# Designing a minibinder against a (2Fe-2S)-binding protein

The target is a (2Fe-2S)-binding protein from the Terrabacteria group.

Target sequence: MPGQPQEYHVGHISEFPANSHKVVKVAGRSIGIFHIKGQWYGLPNICPHQLGPLCEARELTGTIVATKETNWQRQWAYEGEVVRCPWHGLEFHVPTGQCLALPGIRLRCYKVIIDGEQVRVRL

Starting binder sequence: PPWKEAIEKLDFVMQGRLPPSKDNLRDLIRIFDSFLLTAPPEIRRRYVSPVQFYSKVARERLNQ

All structures and outcomes described here are a structural model's predictions and have not been verified by experiment.

## Round 1: Q15K/D33E

The binder mutations Q15K/D33E rank higher than the starting design, and this variant becomes the current lead. Position 15, in helix 1, has no stable contact with the target before or after. In helix 2, E33 rests against target L102 as D33 did, keeping the charge while adding a methylene group. The contacts do not explain the gain.

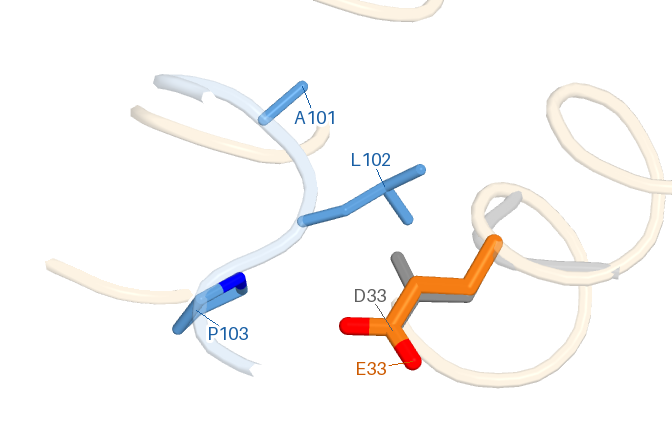
D33E beside target A101, L102 and P103, with the old side chain in gray, the new one in orange and target residues in blue. Throughout, dashed lines are the polar contacts of just the one model drawn; the text goes by what most predictions agree on, which may be fewer bonds.

## Round 2: V57I

V57I makes the binder far less likely to bind, by the model. In helix 3, V57 only grazes target A66 and W72, and with isoleucine the model cannot place the binder reliably. One extra carbon is a small change, so the position may have little tolerance for added bulk. Valine stays.

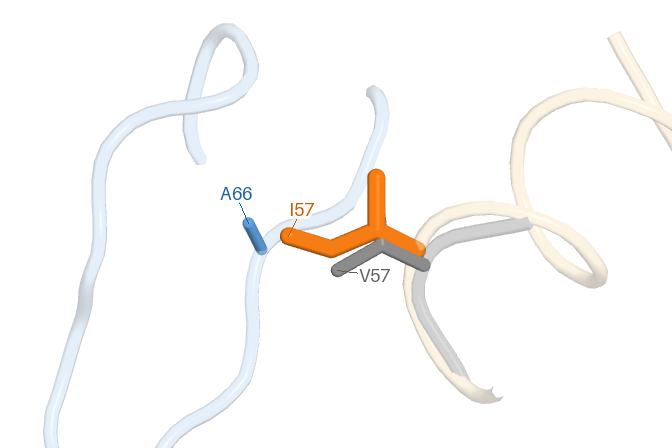
V57I near target A66, with the variant overlaid on the earlier design's pose.

## Round 3: L37K/R59K

L37K/R59K is expected to reduce affinity sharply and is dropped. In the current lead, L37 of helix 2 touches target H49 and L102 and makes a backbone hydrogen bond with H49, while R59 of helix 3 lies against target P103. The variant has no dependable pose. A charge in place of leucine could be costly beside L102, but the loss of arginine's flat guanidinium group may also matter.

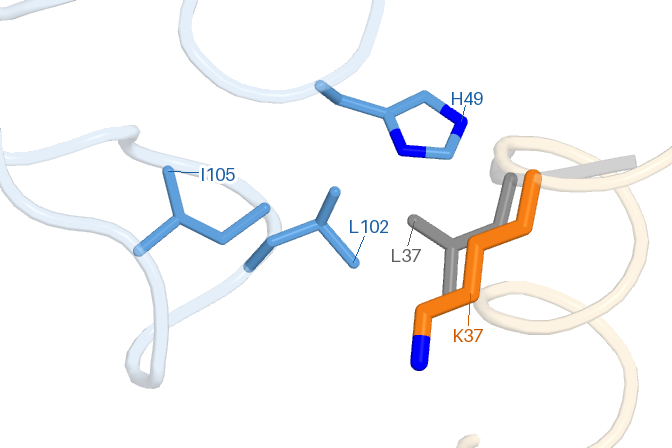
L37K near target H49, L102 and I105, superimposed on the earlier design's pose.

## Round 4: K56M/R59K

K56M/R59K ranks far lower, and the current lead stands. Binder K56, in helix 3, hydrogen-bonds to target T63 and the backbone of I64, forms a salt bridge with E91, and lies along L100 and A101. Methionine has similar reach but can supply neither the charge nor those hydrogen bonds. That plausibly explains why the binder's placement becomes uncertain, although R59K, shared with round 3, could contribute.

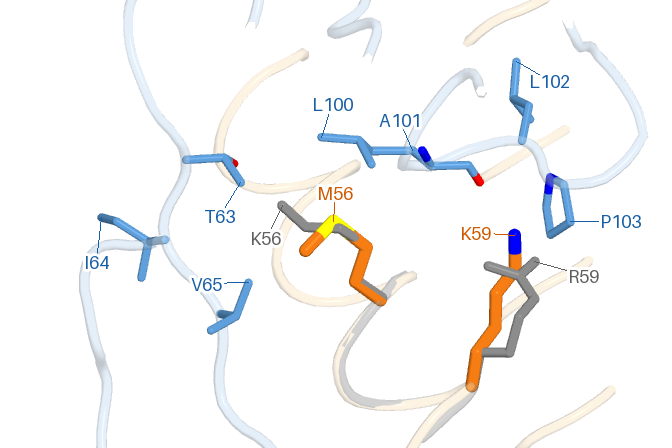
K56M/R59K among target T63, I64, V65 and L100 to P103, overlaid on the earlier design's pose.

## Round 5: V57F/E60W

With V57F/E60W, the model finds binding much less likely and settles on no clear pose. In helix 3 of the current lead, E60 contacts target T67 and W72, close to the like-charged E69. Tryptophan removes that charge, but placing large rings here and at position 57 may crowd the target loop. Neither mutation is kept.

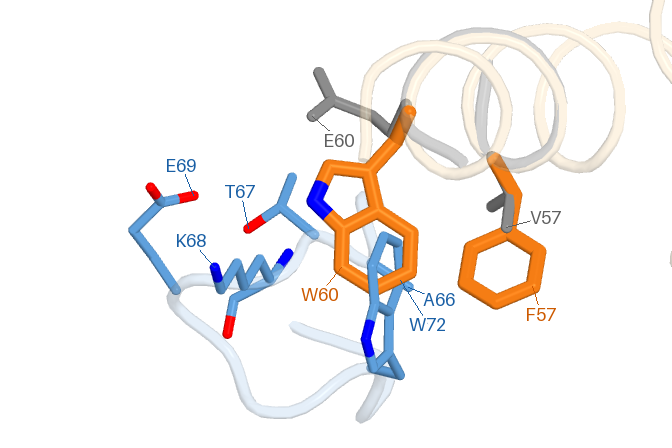
V57F/E60W near target A66, T67, K68, E69 and W72, laid over the earlier design's pose.

## Round 6: F53L/R61K

A large drop in affinity is expected from F53L/R61K, which is set aside. In helix 3, the binder's F53 covers target I64, V65, A66 and R74, and its R61 leans on target W72. The variant cannot be placed with confidence. Both mutations preserve chemical class but give up a flat group, so either could be responsible.

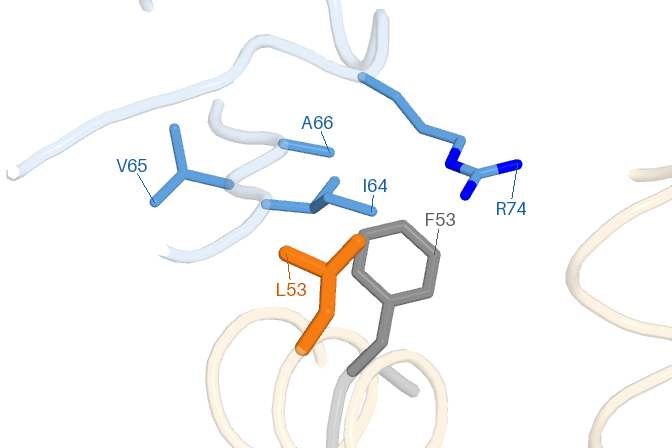
F53L beside target I64, V65, A66 and R74.

## Round 7: R44Y/K56R

R44Y/K56R is expected to enhance affinity and becomes the current lead. Early in helix 3, R44 touched and hydrogen-bonded to target H88. Y44 gives up that bond but sets an aromatic ring against both H49 and H88. R56 keeps lysine's bonds to target T63, I64 and E91 and its contact with L100, losing the one with A101. Unlike methionine, arginine remains a charged hydrogen-bond donor.

Elsewhere, binder R45 now reaches target H88, while binder L36 leaves target L90, and binder L37 loses its H49 hydrogen bond and L102 contact. The gain belongs to the pair of mutations.

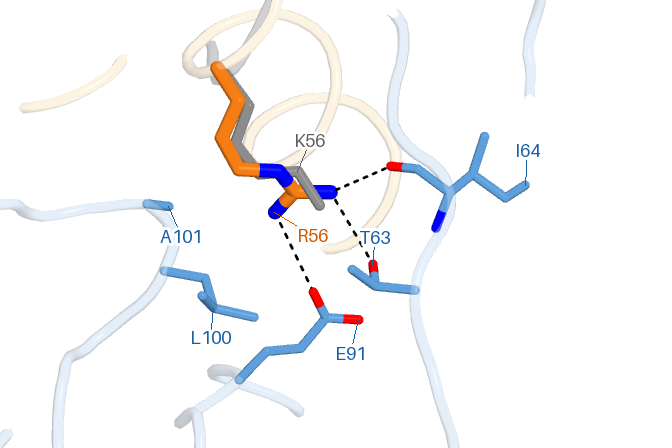
K56R among target T63, I64, E91, L100 and A101.

## Round 8: P41A/Q52I

P41A/Q52I ranks far below the current lead and is discarded, with no trustworthy pose. Binder P41, in helix 3, merely brushes target Q50 and H88. Further along the helix, Q52 hydrogen-bonds to the backbone of target G89 and E91 and fits against L90, E91 and A101. Isoleucine cannot satisfy those backbone groups, which makes it the likelier cause, though replacing proline could also alter the helix.

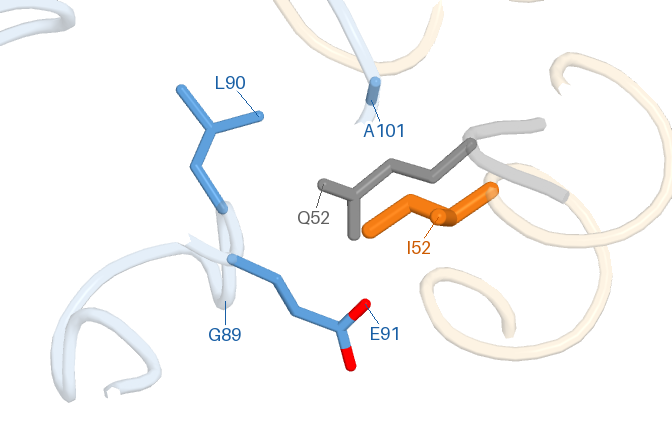
Q52I beside target G89, L90, E91 and A101.

## Round 9: K4E/Y44R

By the model, K4E/Y44R is far less likely to bind, so K4 and Y44 stay. Position 4, in helix 1, makes no lasting target contact with either residue. Restoring R44 recovers its hydrogen bond to target H88 and binder L37's backbone bond to target H49. However, position 44 no longer lies against H49, and binder R45 loses its packing with H88. Together with round 7, this suggests that tyrosine suits the histidine pair, although the charge reversal at position 4 prevents a clean comparison.

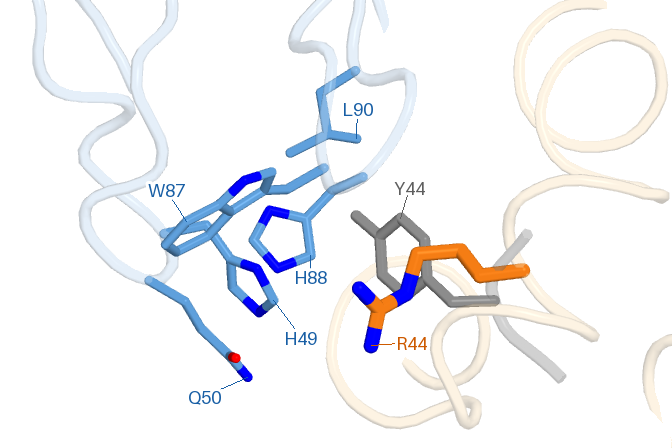
Y44R near target H49, Q50, W87, H88 and L90.

## Round 10: E60R

E60R is expected to reduce affinity greatly and is not retained. Arginine touches target T67 and W72 as glutamate did and removes the like-charge pairing with E69, while the binder's terminal Q64 gains contact with target K68. These changes look harmless or helpful and do not account for the loss. Removing an apparent repulsion does not guarantee a better design.

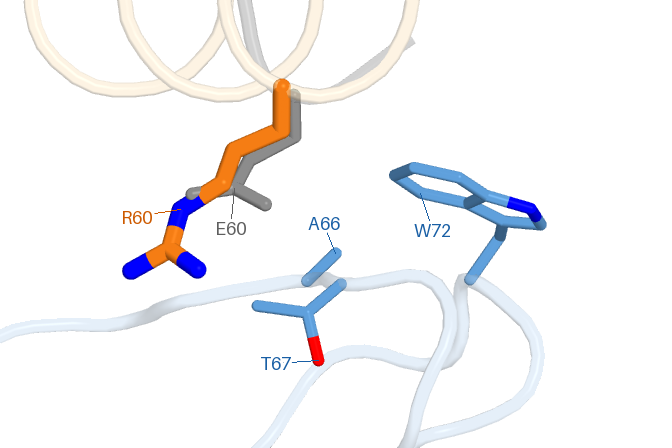
E60R beside target A66, T67 and W72.

## Round 11: R45F

R45F ranks lower, leaving the current lead unchanged. In helix 3, R45 lies against target H88 and hydrogen-bonds to the backbone of W87. Phenylalanine keeps the H88 contact but cannot make that bond. Binder V48 also loses touch with target G89, while binder L36 gains a backbone hydrogen bond with target H49. The position seems to benefit from a donor as well as a packing surface.

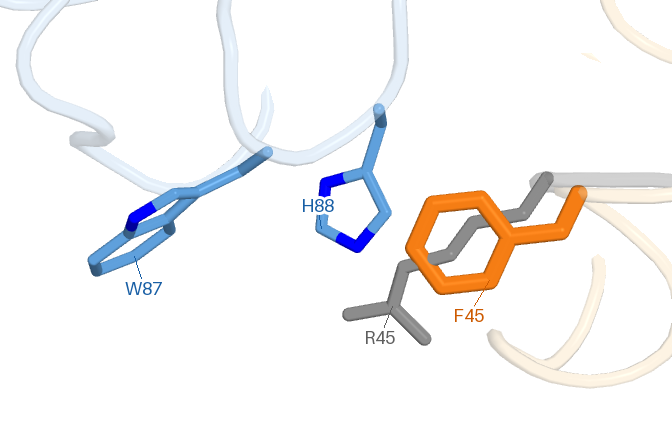
R45F next to target W87 and H88.

## Round 12: R61M

The model rates R61M as more likely to bind, and it becomes the current lead. Both side chains rest on target W72, with no other change in contacts. Methionine's flexible, uncharged side chain may cover the indole ring at a lower cost in lost hydration. Because this mutation comes alone, the gain can be assigned to it.

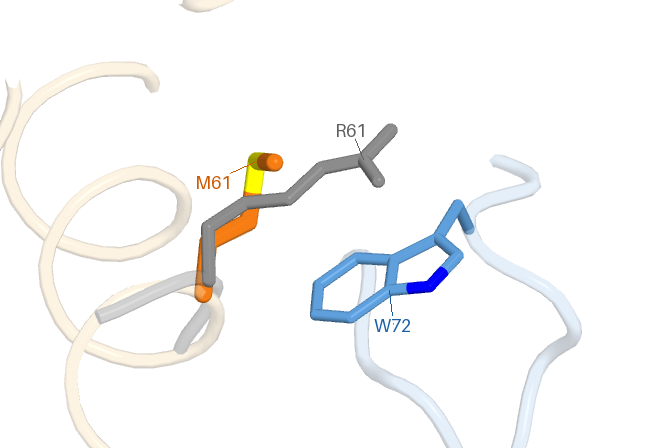
R61M against target W72.

## Round 13: F53L/Y54M

Binding is much less likely for F53L/Y54M, by the model, and both aromatic residues are retained. L53 still touches target I64 but no longer reaches V65, A66 or R74. Its helix 3 neighbor Y54 hydrogen-bonded to target R74, whereas M54 has no stable partner. The pair thus lets go of R74 and much of the adjacent strand, a plausible reason for the loss.

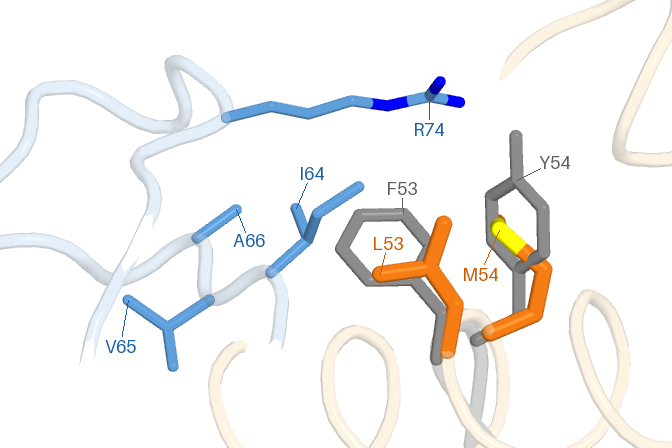
F53L/Y54M near target I64, V65, A66 and R74.

## Round 14: F12L/S49R

F12L/S49R ranks higher and takes over as the current lead. Position 12, in helix 1, has no steady contact with the target in either form. In helix 3, S49 also had none, but R49 lies against target R84. Arginines can stack despite their like charges, which may make this pairing tolerable.

Other binder residues gain contacts: M14 meets target W72, S55 hydrogen-bonds to the backbone of target A101, and Q64 touches target K68. Binder E60 is also no longer close to target E69. The benefit may come from this broader adjustment, and neither mutation can be credited alone.

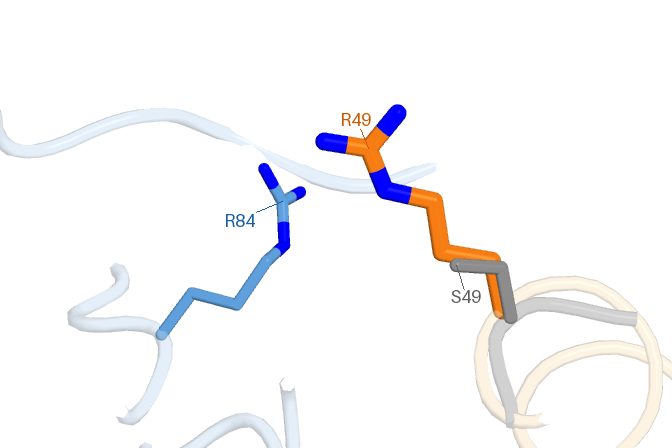
S49R beside target R84.

## Round 15: F53L/M61E

F53L/M61E is expected to reduce affinity steeply and is rejected. The model finds no reliable placement. Glutamate puts a negative charge where methionine covered target W72, and leucine again removes the ring from the patch around target I64. Every variant with F53L has fared much worse, which points toward phenylalanine, although each carried a second mutation.

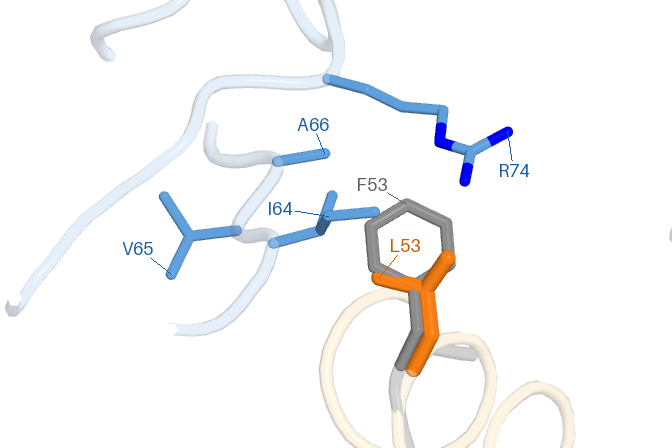
F53L near target I64, V65, A66 and R74.

## Round 16: V48I/V57F

V48I/V57F ranks far lower, so the current lead is kept. Both helix 3 side chains touch more of the target: I48 adds H88 to G89, and F57 adds A66 to W72. Binder Y44 gains a hydrogen bond to target H49, and binder R56 regains target A101.

In exchange, binder M14 leaves target W72, binder R45 and S55 lose their bonds to the target backbone, and binder E60 is near target E69 again. The added bulk may shift the binder out of its better fit, consistent with the other enlargements at position 57.

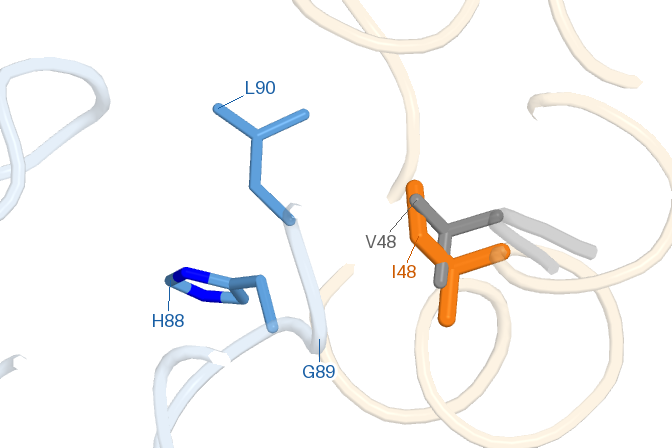
V48I beside target H88, G89 and L90.

## The best design and what the target wants

The best design comes from round 14 and carries F12L/Q15K/D33E/R44Y/S49R/K56R/R61M. It ranks far higher than the start, and its interface is predicted with confidence.

Final binder sequence: PPWKEAIEKLDLVMKGRLPPSKDNLRDLIRIFESFLLTAPPEIYRRYVRPVQFYSRVAREMLNQ

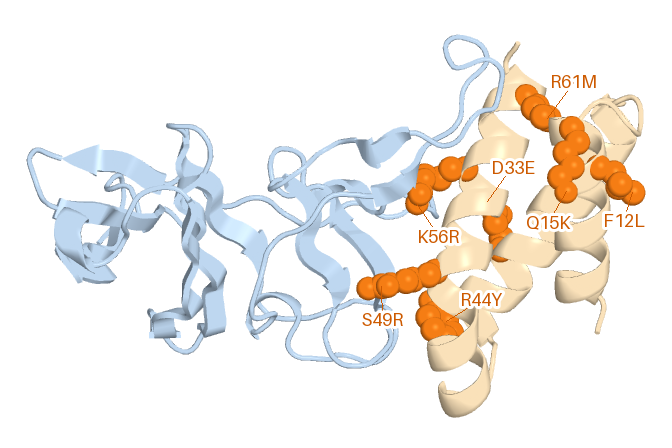
The final complex, with the target in pale blue, the binder in pale orange and side chains that differ from the start as orange spheres.

The predictions favor an interface carried by binder helix 3, with E33 and L36 of helix 2 resting on target L102. At its center, they favor a polar Q52 for the backbone of target G89 and E91, and a positive hydrogen-bond donor at position 56 for target T63, I64 and E91. Beside these, aromatic F53 covers target I64 to A66, Y54 bonds to target R74, and S55 and R59 meet target A101 and P103.

Toward one end of the helix, the model prefers Y44 against target H49 and H88, R45 as a donor to the backbone of target W87, and a compact V48 at target G89. It also accepts R49 against target R84. Toward the other end, target W72 is best served by a small V57, glutamate at 60 and methionine at 61, joined by binder M14 and Q64.

The predictions argue against enlarging V57, reversing the charge of E60 or replacing R45 with phenylalanine. Less directly, since these mutations came in pairs, they also discourage nonpolar residues at 52 and 56, loss of the rings at 53 and 54, and lysine at 37 or 59.